Q: The target is the potassium transporter TrkA from Actinomycetes, possibly a single domain of it.

Target sequence: MDVTVTPLPGLGTQQEFTTGSGRRIGVITHRDGRIELIVSDAQDPDKICAATELTGEETSTLANLLGAPQLVGKLTEQQREVTGVTTWQLPLVPGSPYDGRTLGETEMRTRTSVSIVAVIRNGSVHPSPRPDFVFAGEDLVVMVGTTEGLRAASEILENG

Starting minibinder: SSSSKERIRKLIDFLIETLKESGNPEFDESIEKAERLREEDGSPAETMILLMEIIFKGLFSDPAFHFKFAEYQKEQQ

Backbone model:
């Protein structure tokens, strides 16, 4: 994977790479210290699909969100042939069956053997949520299990 | 099989040692779970799922754990 560094005269530096899906992700570090995150179109790198500035705190939050899953994902890949265990992230659709209901009501461990190991809400991570944790729409549910278990877990969260 | 069981046991030992060194009572339950998994002869998949619960809690609850886990993973390369 190659990171392309592009000087932006008078403004700062852009660093970017192309994802496996073909989209370009870049970071602009401005001379005044501002950080911008950008996502460009796969077919036209001059076309920005999304852009946002990040505060220092938001940058740290994003780094933690990305860094922890990366470490766990690396461990999972090392063990995948033997355990068959992987990690999925599922956004909970507002109004879906468990929006406003507890984790325990899903009976997830019993029905699927999947563990919900974290919920990400508004940039905050809720690790190891207990059975009384109440889901909300737009939560990002982080799950660990076999592929078959994760598929079943996704069906439960989406359809009840 | 015996190689993957050895890797899982090594991970369990790392977790027990690291969480005990933290001195953080938030991890007491995690330590007990890891110690039970060390003694049980359960399936590798079920064991790994439970270990990943412990790892996620550590990563997001304790910056020192995050650093030590990153070093552990680097050494497994």

A: All structures and outcomes here are computed predictions, not measurements.

Q: The first round changes binder Phe56, in helix 3, to Trp. What happens?

A: The substitution is computed to be favorable and joins the baseline, the best design so far. Phe56 rests against target Val72, Val117 and Val142. Trp keeps these and adds target Ala118, so its larger ring probably fills this hydrophobic patch better. Binder Glu29 also gains a salt bridge to target Arg130.

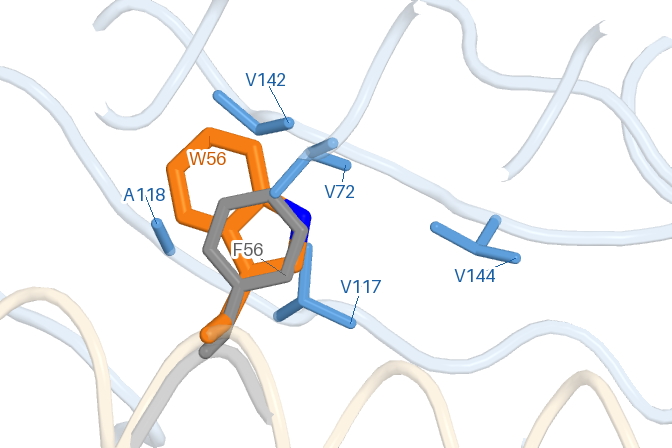
Phe56 to Trp near target Val72, Val117, Ala118 and Val142, with the old side chain gray, the new one orange and target residues blue. The close-ups each come from a single predicted structure, whose polar contacts are dashed; some don't hold up in repeat predictions, and the text doesn't count them.

Q: What about Ile49 to Lys in helix 3, with Phe69 to Ser in helix 4?

A: The pair is computed to be strongly unfavorable and is dropped. Ile49 lies against target Val85 and Gly145, and Phe69 against target Leu71 and Leu75. The variant cannot be placed reliably, so its contacts are unknown. Adding charge at one nonpolar patch and removing a ring from another could both hurt.

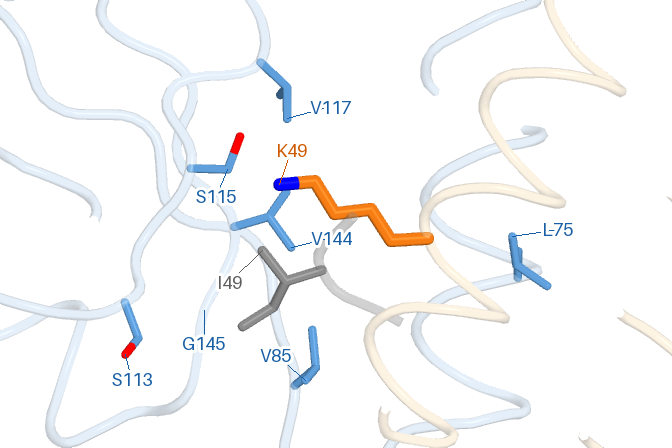
Ile49 to Lys near target Val85 and Gly145, with the variant overlaid on the earlier pose.

Q: And Glu6 to Arg in helix 1, with Met52 to Leu in helix 3?

A: This round is computed to be unfavorable, so the baseline stays. Neither side chain at binder position 6 holds a target contact. Met52 touches target Val72, Leu75 and Val144, while the shorter, branched Leu reaches only Val144. The lost packing or the charge reversal could be responsible.

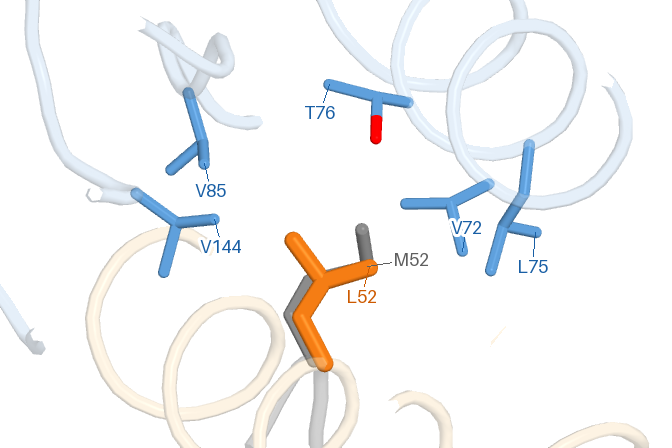
Met52 to Leu near target Val72, Leu75 and Val144.

Q: How does Gln77 to Ser, at the binder's tail, fare?

A: It is computed to be neutral and is not kept. Both residues only graze target Gln78, so little seems to depend on this side chain.

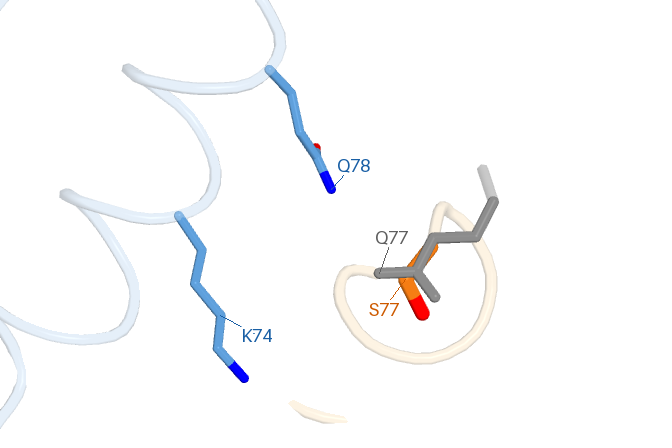
Gln77 to Ser near target Lys74 and Gln78.

Q: What does Ala64 to Ile do in binder helix 4?

A: The change is computed to be favorable, and the baseline now carries Trp56 and Ile64. Ala has no stable contact, whereas Ile reaches target Val3, Gln15, Phe17 and Val27. The larger hydrocarbon apparently extends the interface onto this mostly nonpolar surface. Binder Phe60 also gains target Ser60 and Ala63, and binder Asn24 gains target Thr29, although binder Met52 loses target Leu75.

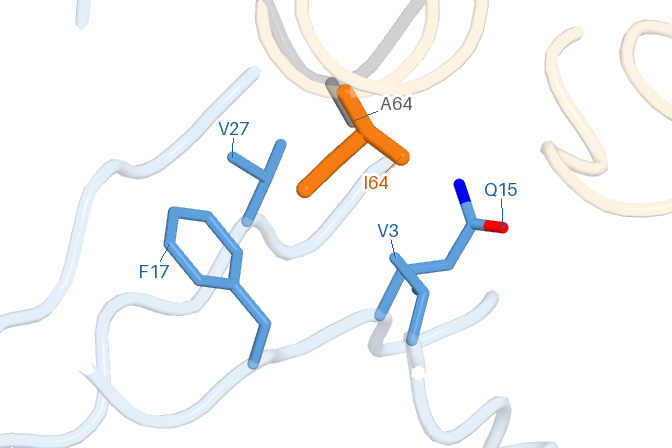
Ala64 to Ile near target Val3, Gln15, Phe17 and Val27, with the old binder overlaid on the new pose.

Q: What comes of Leu50 to Glu in helix 3?

A: The effect is computed to be neutral, leaving the baseline alone. Leu only skims target Arg109, and so does Glu, which forms no salt bridge despite its complementary charge.

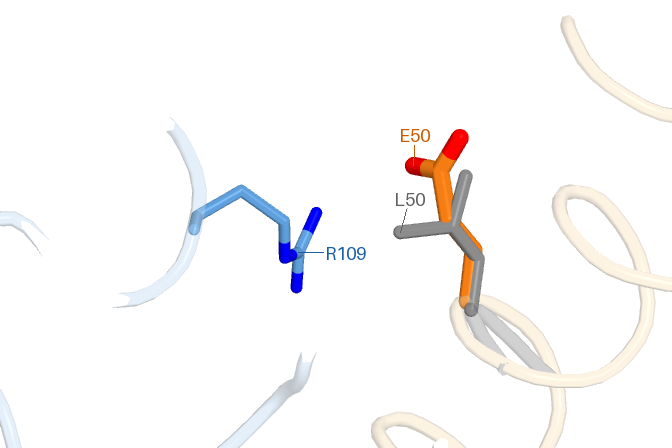
Leu50 to Glu beside target Arg109.

Q: Suppose helix 4 takes Tyr72 to Phe and Gln76 to Asn?

A: Together they are computed to be strongly unfavorable, and neither is kept. These binder positions have no lasting target contact before or after. Elsewhere, binder Phe60 loses target Ser60 and Ala63, while hydrogen bonds to target Asn64 appear. The contacts do not clearly explain so large a penalty.

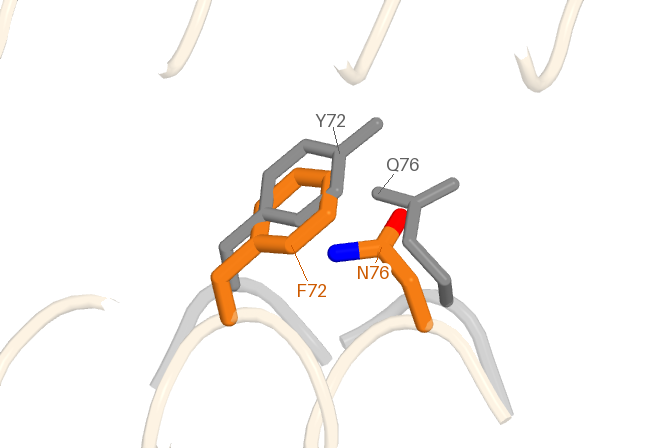
Tyr72 to Phe and Gln76 to Asn, with no target residue close enough to draw.

Q: How about Glu21 to Asp in helix 1?

A: That is computed to make little difference, so Glu stays. It brushes target Val5, Thr13 and Gln15. Asp keeps the charge on a shorter side chain and settles against Val5, with no evident benefit.

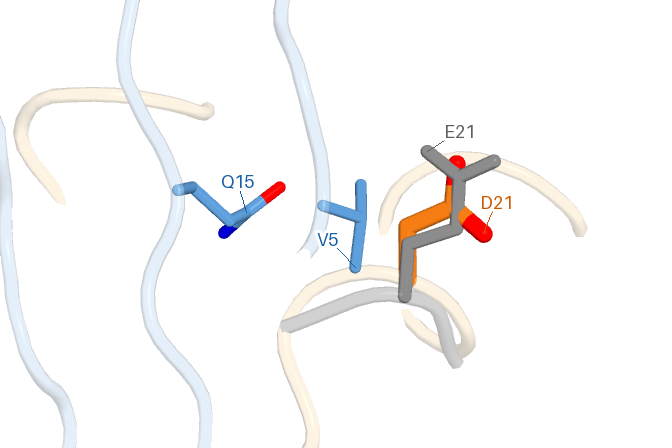
Glu21 to Asp near target Val5 and Gln15.

Q: What follows from Ser61 to Leu in helix 3 and Gln73 to Ile in helix 4?

A: The combination is computed to be strongly unfavorable and is discarded. Both original residues only skim the target. Leu61 now meets target Pro127, and Ile73 meets target Lys74 and Leu75, but binder Trp56 trades target Ala118 for Ala68 and Pro69. The added hydrophobic groups may disturb the central fit, though neither can be blamed individually.

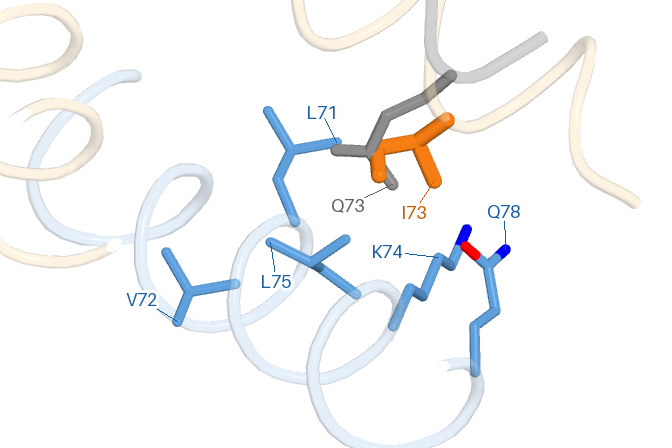
Gln73 to Ile near target Leu71, Lys74, Leu75 and Gln78.

Q: And if Ser61 to Leu comes with Ser4 to Ala in helix 1?

A: This too is computed to be strongly unfavorable, and the baseline holds. Binder position 4 touches target Val82 either way. Ser61 grazes target Ile35 and Thr59, whereas Leu finds no stable partner here, and binder Lys57 loses target Ser128. Suspicion falls on Leu61, which both rounds share, but it is not tested alone.

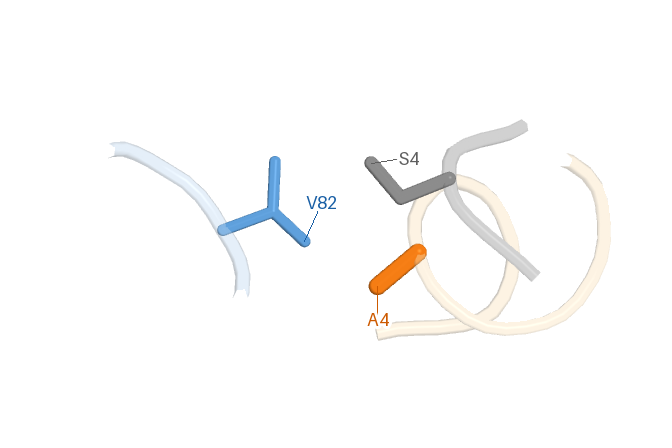
Ser4 to Ala beside target Val82.

Q: What if Met52 to Leu is paired with Gln73 to Ile?

A: The result is computed to be strongly unfavorable and is set aside. Leu52 keeps target Val144 but loses Val72, while Ile73 lies against target Leu71, Lys74 and Leu75. Ile73 again accompanies a large penalty despite closer packing, hinting that polar Gln suits this spot better.

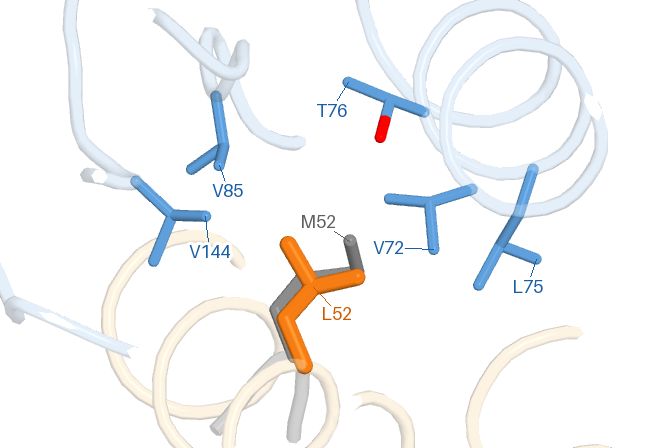
Met52 to Leu near target Val72 and Val144.

Q: How does binder Phe60 to Leu, in helix 3, turn out?

A: On its own, it is computed to be strongly unfavorable, so Phe stays. The ring spans target Ser60, Ala63, Asn64, Ala68, Pro69, Val125 and Pro127. Of these, Leu retains only Asn64, Val125 and Pro127. Being hydrophobic seems insufficient here, as the site appears to need the breadth of an aromatic ring.

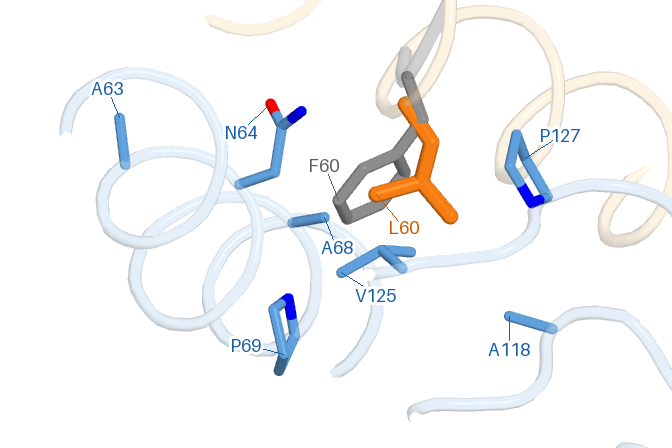
Phe60 to Leu near target Ala63, Asn64, Ala68, Pro69, Val125 and Pro127.

Q: What is the effect of Ser4 to Trp in helix 1?

A: It is computed to be unfavorable and is not adopted. Ser touches target Val82, and Trp adds packing with target Gln79 and Thr83, plus a hydrogen bond to Gln79. However, binder Phe60 loses target Ser60, and binder Pro63 loses target Val27. The bulky ring may gain its contacts at the expense of the fit elsewhere.

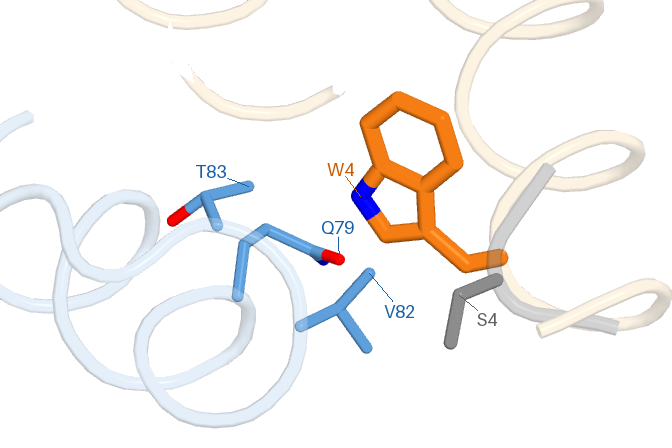
Ser4 to Trp near target Gln79, Val82 and Thr83.

Q: And Ile8 to Arg in helix 1, with Glu29 to Asp in helix 2?

A: These are computed to be strongly unfavorable together, and both are dropped. Ile8 has no firm target contact, while Arg hydrogen-bonds to target Gln79 and touches target Thr83. The shorter Asp29 loses the salt bridge to target Arg130. That loss could matter, as could disturbed packing within the binder when Ile gives way to a charged residue.

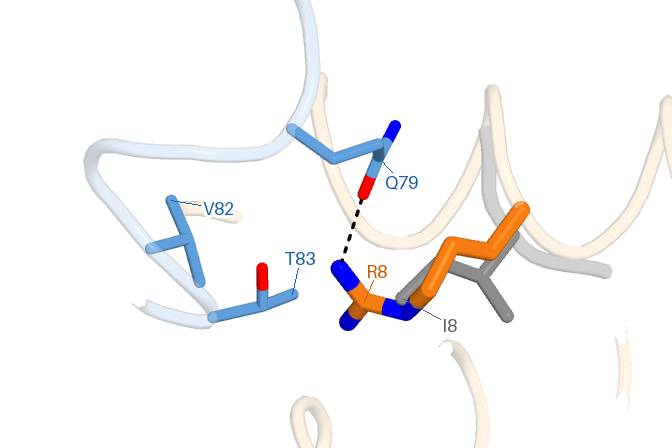
Ile8 to Arg near target Gln79, Val82 and Thr83.

Q: What about Ile8 to Met, with Ala45 to Leu in helix 3?

A: The round is computed to be strongly unfavorable, leaving the baseline intact. Met8 just brushes target Gln79 and Thr83. Leu45 presses on target Thr146, which Ala only grazes, while binder Ile49 loses target Val85 and Gly145. Leu may crowd its neighbor one helical turn away, although an effect of Met8 cannot be excluded.

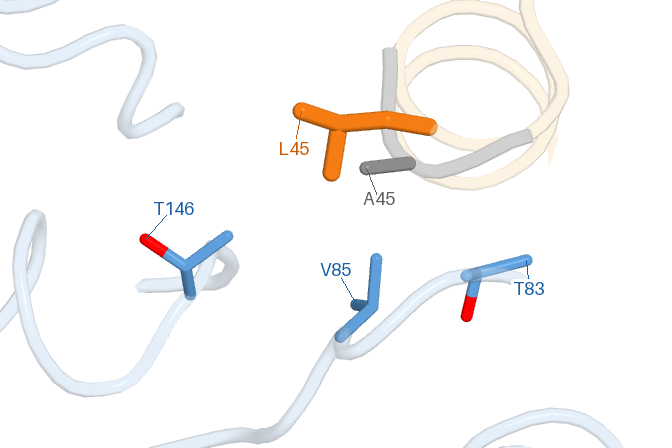
Ala45 to Leu near target Thr83, Val85 and Thr146.

Q: How does Glu21 to Gln compare with the baseline?

A: It is computed to be about equal and is not retained. Like Asp, Gln firms up the light contact with target Val5. The negative charge at this binder position appears to matter little.

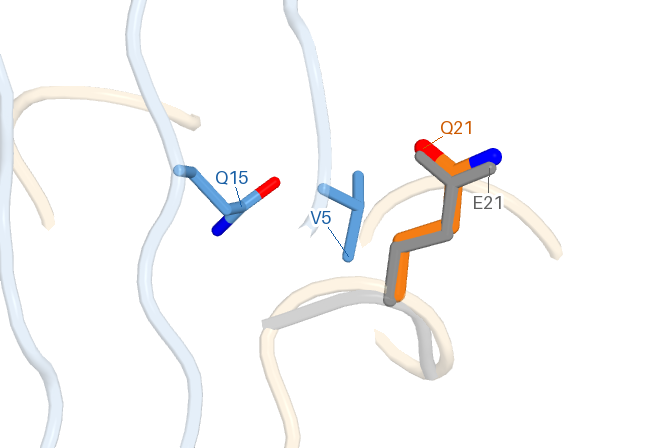
Glu21 to Gln near target Val5 and Gln15.

Q: What happens with Glu53 to Phe in helix 3?

A: This substitution is computed to be strongly unfavorable, so Glu remains. It forms a salt bridge with target Arg109, which a bulky, uncharged ring cannot replace. That is a plausible cause, but the variant has no trustworthy pose from which to read new contacts.

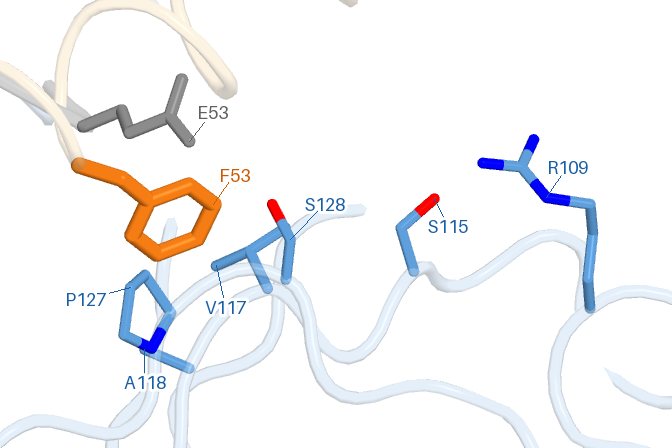
Glu53 to Phe near target Arg109, Ser115 and Val117.

Q: And Leu50 to Glu together with Met52 to Leu?

A: The pair is computed to be favorable and becomes the baseline. Glu50, like Leu before it, only skims target Arg109, and Leu52 keeps target Val144 while losing Val72. Since Glu50 alone is neutral on the same baseline, Leu52 appears to help in its company, though the contacts do not show why. The earlier penalties with Leu52 may therefore reflect its partner substitutions more than its shorter reach.

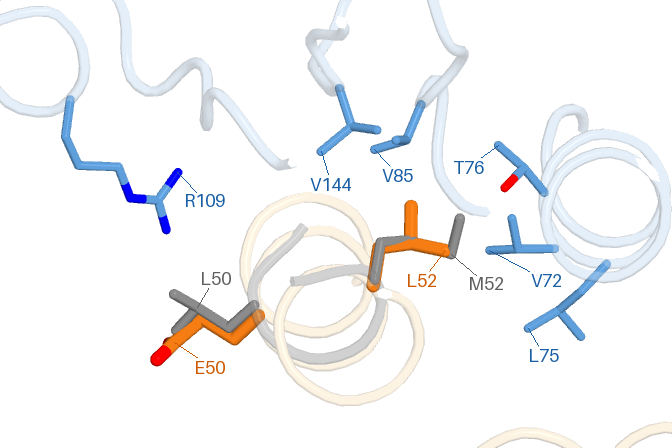
Met52 to Leu and Leu50 to Glu near target Val72, Arg109 and Val144.

Q: Which design is best overall?

A: The one combining Leu50 to Glu, Met52 to Leu, Phe56 to Trp and Ala64 to Ile. It is computed to be strongly favorable relative to the start, with a confidently predicted interface.

Final minibinder: SSSSKERIRKLIDFLIETLKESGNPEFDESIEKAERLREEDGSPAETMIELLEIIWKGLFSDPIFHFKFAEYQKEQQ

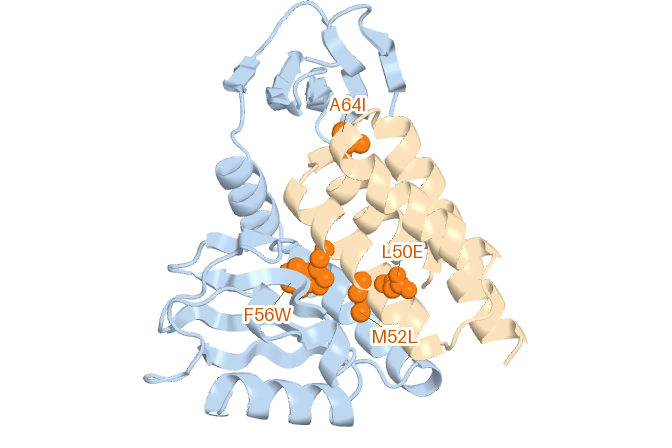
The final complex, with the target pale blue, the binder pale orange and side chains that differ from the start as orange spheres.

Q: What does this target want from a binder?

A: The predictions favor a broad hydrophobic face on binder helices 3 and 4. The clearest preferences are Trp56 against target Val72, Val117, Ala118 and Val142, aromatic Phe60 spanning target Ala63 and Pro127, and Ile64 against target Val3, Phe17 and Val27. They also favor Glu over Phe at binder position 53, which pairs with target Arg109 in earlier models and hydrogen-bonds to target Ser115 in the final one.

Paired substitutions give weaker support for keeping binder Ile8, Ile49 and Phe69, small residues at 45 and 61, Glu at 29 and Gln at 73. Leu52 is favored alongside Glu50, while binder positions 21 and 77 tolerate the polar substitutions tried. The predictions discourage shrinking Phe60, putting charge against the nonpolar patches, and adding peripheral bulk that wins local contacts while loosening the central ones.